# Shaping a minibinder against a Faecalicoccus DUF1307 protein

The target is a DUF1307 domain-containing protein from Faecalicoccus.

Target sequence: MNGGVMEVSSDFEYNKDKDIILSQKQHTLITVSDQNTYDQMVQTFQASQQANDYKDIKGVSYSFENNDENLSIDETIDINFNTISSDDYHVMVNGQTDVKGTSSPIISATKTKENLESMGFVCEMQ

Starting binder sequence: MELSEDERERLRERARNGDRSRLHAEQEVEIDFDDPDSAVYALYIALHFLAGGHRNLLAFLRRFLR

The predicted pose of the binder on its target:
Amino acid sequence: MNGGVMEVSSDFEYNKDKDIILSQKQHTLITVSDQNTYDQMVQTFQASQQANDYKDIKGVSYSFENNDENLSIDETIDINFNTISSDDYHVMVNGQTDVKGTSSPIISATKTKENLESMGFVCEMQ
Amino acid sequence: MELSEDERERLRERARNGDRSRLHAEQEVEIDFDDPDSAVYALYIALHFLAGGHRNLLAFLRRFLR
């Protein structure tokens, strides 16, 4: 009845020899079928401080664009793991509520692919 | 064994200067906003997919969690 579709895609750059992710660009496109749900979604995204919180974080860019005809929002997040500081990355990812790692943005590309495939993602690795 | 911050920085610098390859991942998830389990699943997919930055998406989907 009140349905929607979330289309998620992410493109990573990684160093093949070291198996380390260098950057990630994610698109999340959410399309809903109910005008009231759409209005709530747009209001939530517009009221968010996320864009303001991220504009001073080096290595991160964030934007979203809503489409009133399609009842959709396309959210884009870009992360440069070579630029973002360990402290900024830890706060962004965990919000101080997750595992206290050393806050390192040293992430295995092959393990990321394996994890995403286990969740049903279709992956292509070059 | 944990790496020191200096060791991490050197790893990042070497990784920056090496060859670059690409990994693409995609998925499509249908959501029934009248079913809280559907919203939980969509959130689970979104959170495990990105290294961070899902605050707006989380805030929106939370409306439909039980």

Every structure and every effect on binding described here is predicted by computation, not measured.

## The second helix and the loop that follows

The first mutant, I45L+R63A, ranks about level with the starting design. In the binder's second helix, I45 touches target M6, M119 and F121, while R63 in the third helix hydrogen-bonds to target Q40. Neither new side chain keeps a steady contact, which suggests that these interactions are dispensable here. The starting design remains the current lead.

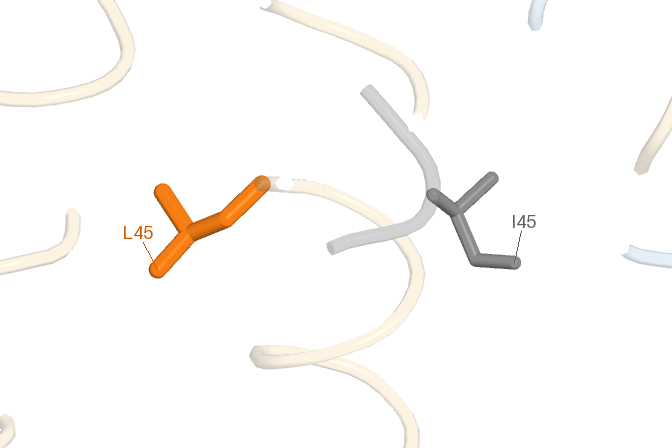
I45L, with the old binder laid onto the new pose, the old side chain gray and the new one orange; target residues, blue in close-ups, are too distant to be drawn here. Only one of the repeated predictions is pictured each time, with dashes for its possible hydrogen bonds; some don't hold up in repeat predictions, and the text doesn't count them.

The replacement F49M is predicted to be harmless, but brings no gain. In the binder's loop after the second helix, F49 lies against target V8, S9, S10, Q26, L116 and F121. Methionine retains only V8, Q26 and F121, yet a flexible hydrophobic chain apparently suffices in this setting. F49 stays.

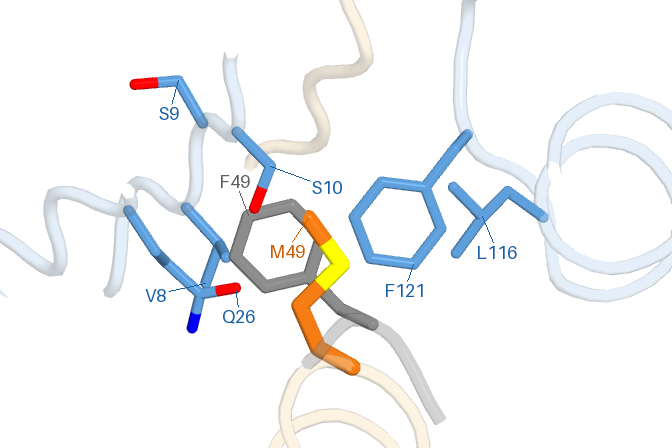
F49M with target V8, S9, S10, Q26, L116 and F121.

With E28R+L50P, predicted affinity is higher. On the binder's strand, E28 sits against target V5 and E7, bringing two negative charges together; arginine keeps both neighbours and removes that repulsion. In the loop, L50 only grazes the target, whereas proline nestles against target S10, F12, L116 and F121, a largely hydrophobic patch. Charge relief, better burial or both could account for the gain. This mutant becomes the current lead.

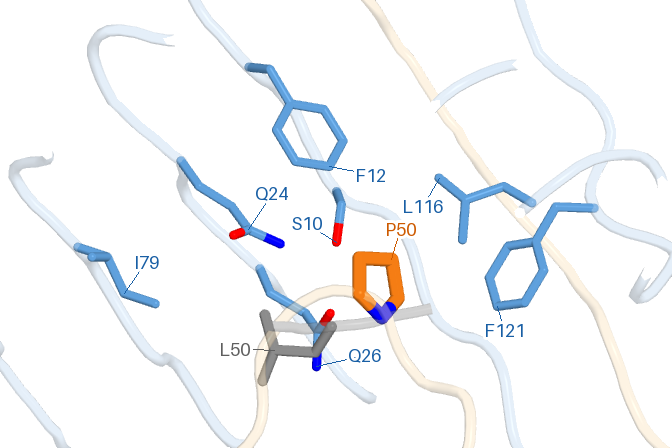
L50P with target residues including S10, F12, L116 and F121.

## The paired strand and the third helix

E26R leaves predicted affinity about unchanged. Either side chain at this binder strand position touches target S9, and the backbone stays hydrogen-bonded to target V122. Arginine also leans on V122, to no evident benefit. Charge seems to matter little here, and E26 is retained.

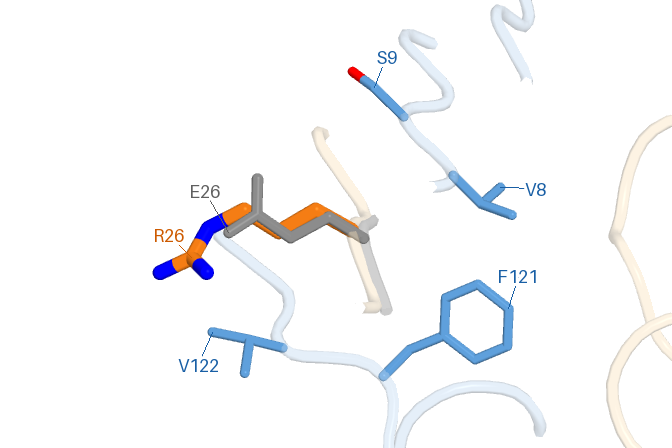
E26R with target V8, S9, F121 and V122.

The mutant A25T+R63V ranks alongside the current lead. Binder A25 offers only backbone pairing with target S10. Threonine adds a side-chain hydrogen bond to that residue's backbone and reaches target F12, L116 and C123, while V63 gives up the hydrogen bond to target Q40. A gain and a loss may cancel, or both may be negligible. Neither replacement is kept.

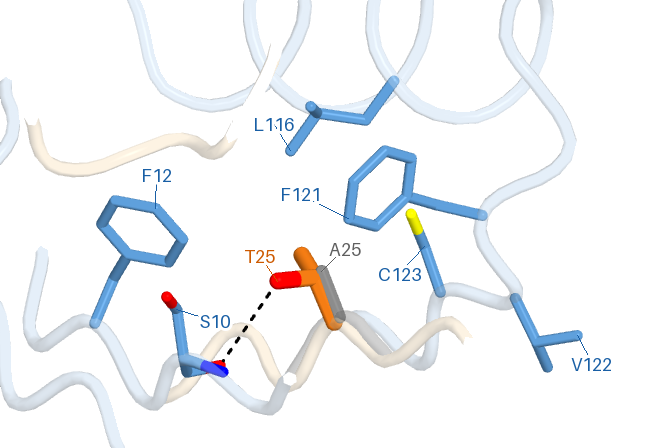
A25T with target residues including S10, F12, L116 and C123.

Q27K+R28K is predicted to be neutral. Binder Q27 hydrogen-bonds to the backbone of target M119 and G120. Lysine loses those bonds but still lies along target G120 and F121, and K28 meets target V5 and E7 as arginine does. The glutamine's side-chain hydrogen bonds therefore look replaceable. The current lead is unchanged.

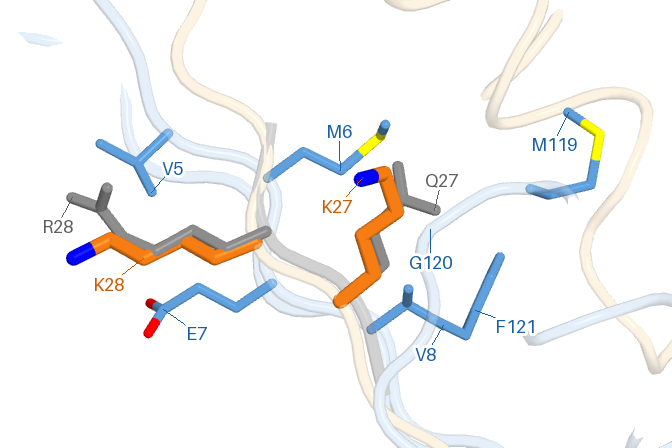
Q27K+R28K with target residues including V5, E7, M119, G120 and F121.

For S21G+L57A, predicted affinity decreases. Near the start of the binder's strand, glycine preserves backbone pairing with target Y14 but loses serine's close fit against Y14 and K16. In the third helix, alanine falls short of target M6 and only brushes I30, both of which leucine covers. Either truncation could be responsible, and the pair is dropped.

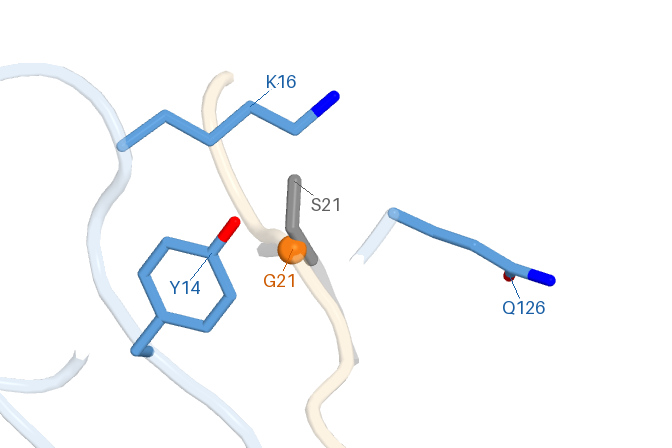
S21G with target Y14, K16 and Q126.

For A25V, predicted affinity increases. The binder's backbone still pairs with target S10, and the larger side chain now fits against target S10, F12, L116 and C123. Valine suits a strand and probably fills hydrophobic space that alanine leaves empty. Threonine reaches much the same place without a gain, perhaps because its hydroxyl is costlier to bury, although the accompanying R63V clouds that comparison. A25V joins E28R and L50P in the current lead.

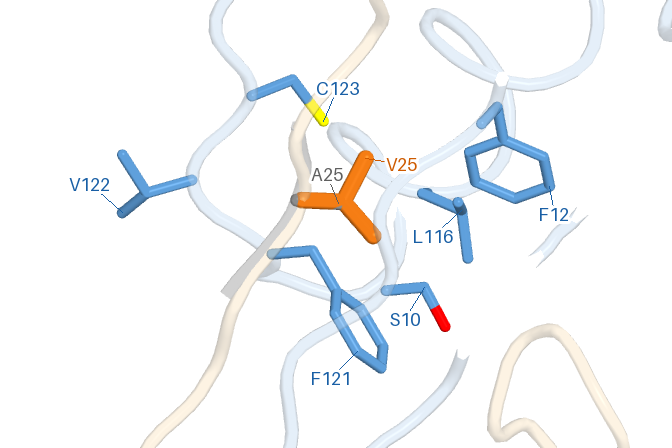
A25V with target residues including S10, F12, L116 and C123.

The mutant L57H ranks lower than this new lead. From the binder's third helix, leucine rests on the nonpolar target residues M6 and I30. Histidine leaves M6 and touches target T28, I30, F45 and E75. Its wider reach does not help, plausibly because a polar ring is a poor substitute in a mostly hydrophobic site. L57 stays.

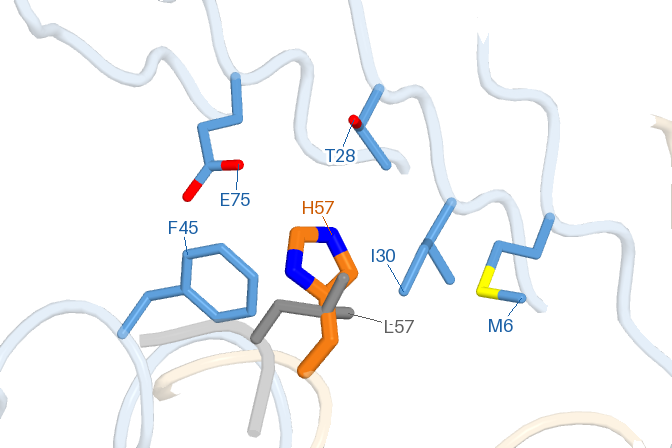
L57H with target M6, T28, I30, F45 and E75.

Q27A is predicted to be harmful. Alanine keeps the binder strand paired with target V8 and still touches F121, but loses both the contact with G120 and the hydrogen bonds to the M119 and G120 backbone. Lysine, tested together with R28K, lacks those bonds too and is tolerated, so the likelier need is a side chain long enough to cover this surface. Q27 is retained.

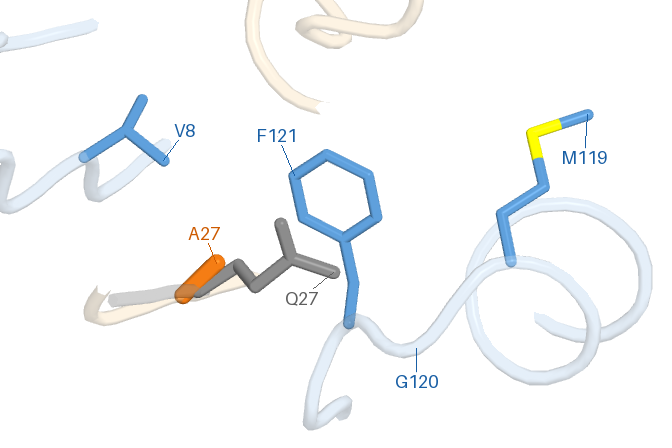
Q27A with target V8, M119, G120 and F121.

## The loop leading into the third helix

H54A+N56D ranks worse than the current lead. The binder's loop residue H54 sits among target Y54, Y62, E75 and I77, a surface that alanine scarcely reaches. In the third helix, D56 reproduces asparagine's contacts with target F45 and S48 and its hydrogen bonds to S48 and Y62. The missing ring is the more visible loss, but the new negative charge may also carry a cost. Both replacements are set aside.

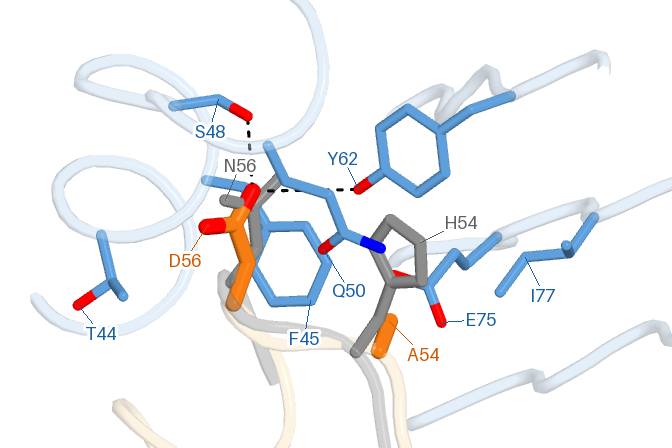
H54A+N56D with target residues including F45, S48, Y62, E75 and I77.

Predicted affinity is lower with F49W+P50G. In the current lead, binder F49 contacts target M6, V8 and T28; tryptophan instead lies over target V8, S9, S10, Q26 and F121. Glycine gives up proline's hold on the patch around target F12 and L116, and probably loosens the loop. The effects of the bulkier ring and the lost proline cannot be separated, and neither change is adopted.

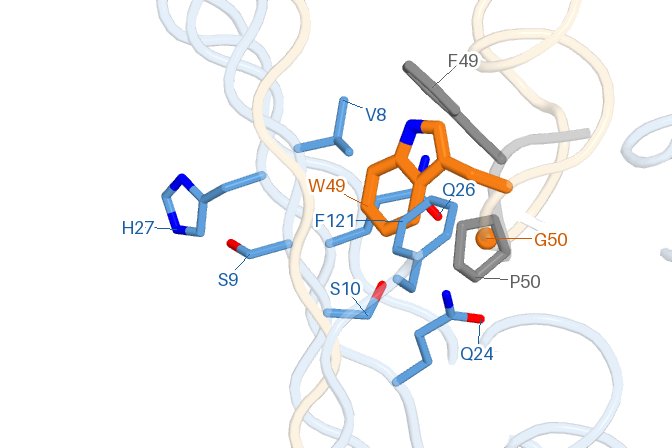
F49W+P50G with target residues including V8, S10, Q24, Q26 and F121.

F49M, now made in the lead carrying A25V+E28R+L50P, ranks lower. Methionine touches the same target residues as phenylalanine, M6, V8 and T28, so its own contacts do not explain the result. Nearby, binder A46 loses target M6, and binder L47 loses a backbone hydrogen bond to target N94. Since this replacement is harmless in the starting design, where F49 sits differently, the ring's value appears to depend on its surroundings. F49 is kept.

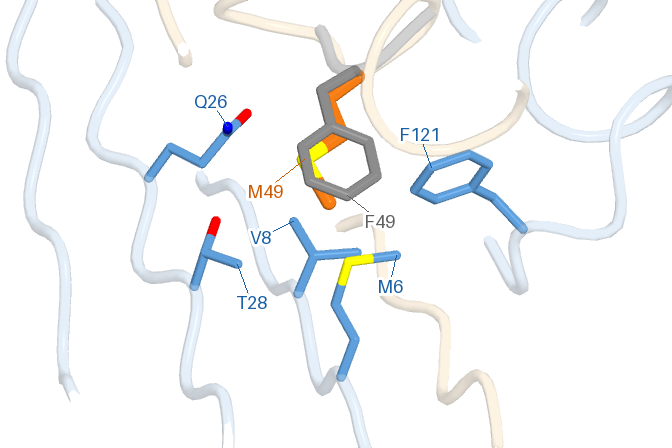
F49M with target M6, V8, Q26, T28 and F121.

## The strand's flanks and the helices

On its own, S21G is predicted to be harmful. Backbone pairing with target Y14 survives, but serine's side-chain contacts with Y14 and K16 disappear, and binder L23 also loses touch with Y14. Glycine's flexibility may let this end of the strand fray. The current lead keeps S21.

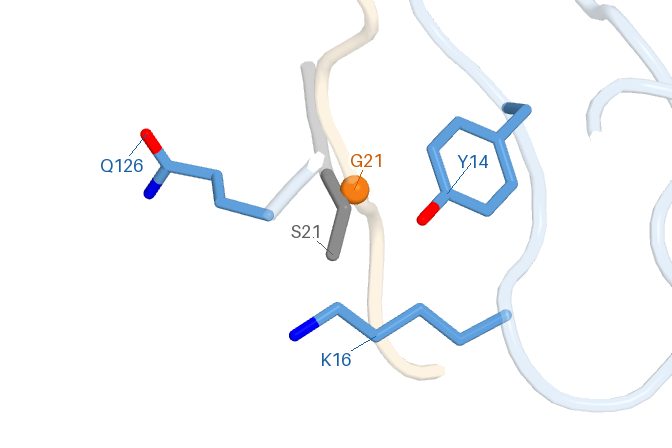
S21G with target Y14, K16 and Q126.

The mutant F33Y+I45V ranks far worse. Just beyond the binder's strand, F33 lies against target N2, G3, V32 and T37. Tyrosine adds hydrogen bonds to target D34 and the G3 backbone but loses the hydrophobic contact with V32. In the second helix, V45 meets target M6 and F121, whereas I45 in the current lead only skims M119. These mostly added contacts do not readily explain so large a drop. Burying the hydroxyl may be costly, or valine may weaken the helix; neither is carried forward.

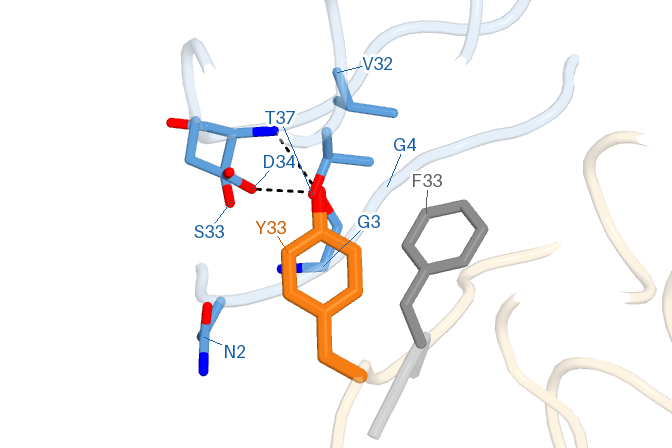
F33Y with target residues including N2, G3, V32, D34 and T37.

With S21G+H48E, predicted affinity decreases sharply. Glycine again sheds the side-chain contacts with target Y14 and K16. At the end of the binder's second helix, H48 touches target Q96 and M119, while glutamate retains only M119. The drop exceeds that of S21G alone, suggesting that H48E adds harm in this combination, through the lost contact or the new charge. The current lead stands.

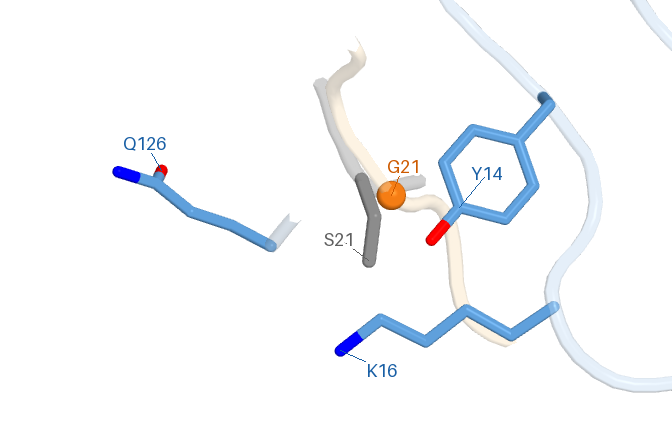
S21G, from S21G+H48E, with target Y14, K16 and Q126.

S21G+L57A, repeated with V25 in place, ranks far lower. As before, G21 keeps only its backbone pairing with target Y14, and A57 loses leucine's firm contact with target M6 and I30. S21G alone costs less in the same lead, so the leucine's hydrophobic bulk probably makes a contribution of its own. The pair is again discarded.

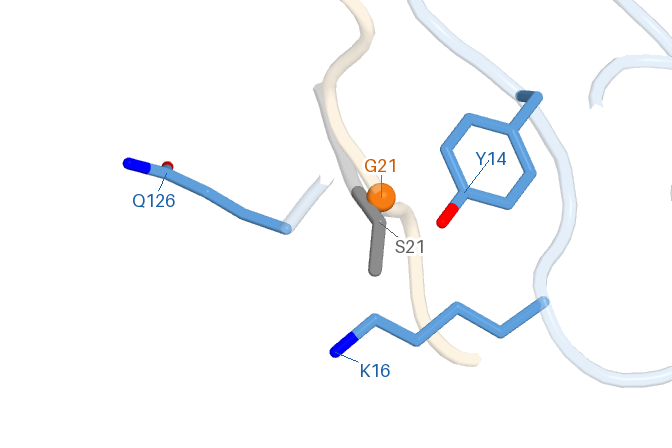
S21G, from S21G+L57A, with target Y14, K16 and Q126.

S21M makes no appreciable difference to predicted affinity. Methionine maintains the binder's backbone pairing and the contacts with target Y14 and K16, and extends to target Q126. Taken with the glycine mutants, this suggests that the position needs a side chain but gains little from a longer one. S21 stays.

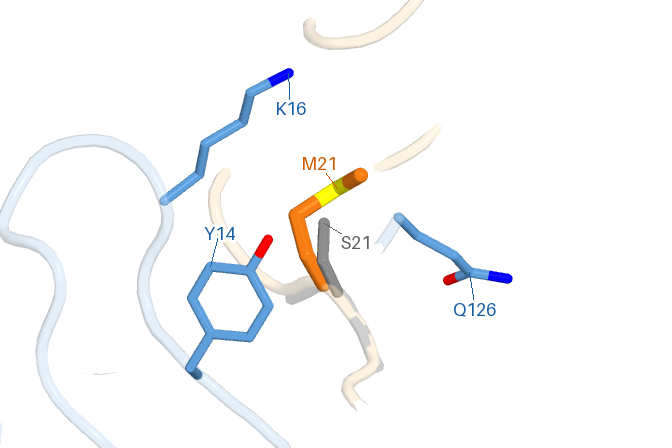
S21M with target Y14, K16 and Q126.

## The interface as a whole

The best design carries A25V+E28R+L50P. It ranks far better than the starting design, and its interface is predicted with confidence.

Final binder sequence: MELSEDERERLRERARNGDRSRLHVEQRVEIDFDDPDSAVYALYIALHFPAGGHRNLLAFLRRFLR

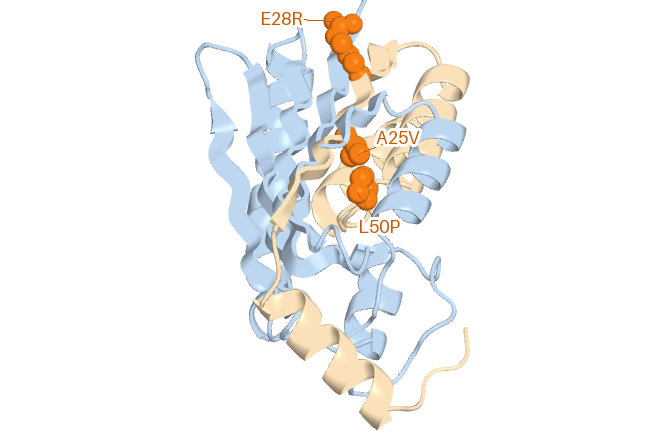
The final complex, with the target pale blue, the binder pale orange and the side chains of A25V, E28R and L50P as orange spheres.

The predictions favor a binder strand that pairs with the target's backbone on both sides, along G4 to Y14 and V122 to Q126. On that strand, they favor valine at 25, facing target F12, L116 and C123, and a long side chain at 27 over target G120 and F121. Position 21 accepts serine or methionine, and position 26 either charge. A positive residue at 28, beside target E7, and proline at 50, against target F12, L116 and F121, are favored as a pair, with their separate shares unknown.

Away from the strand, the predictions favor leucine at binder position 57 against target M6 and I30 and, in the final design, phenylalanine at 49. Evidence from combined replacements also supports keeping binder H48 and H54. The changes to avoid are glycine at 21, alanine at 27, histidine or alanine at 57, and the pairs H54A+N56D, F49W+P50G and especially F33Y+I45V. Overall, predicted affinity for this target appears to depend more on well-fitted hydrophobic side chains and a firmly paired strand than on extra side-chain hydrogen bonds.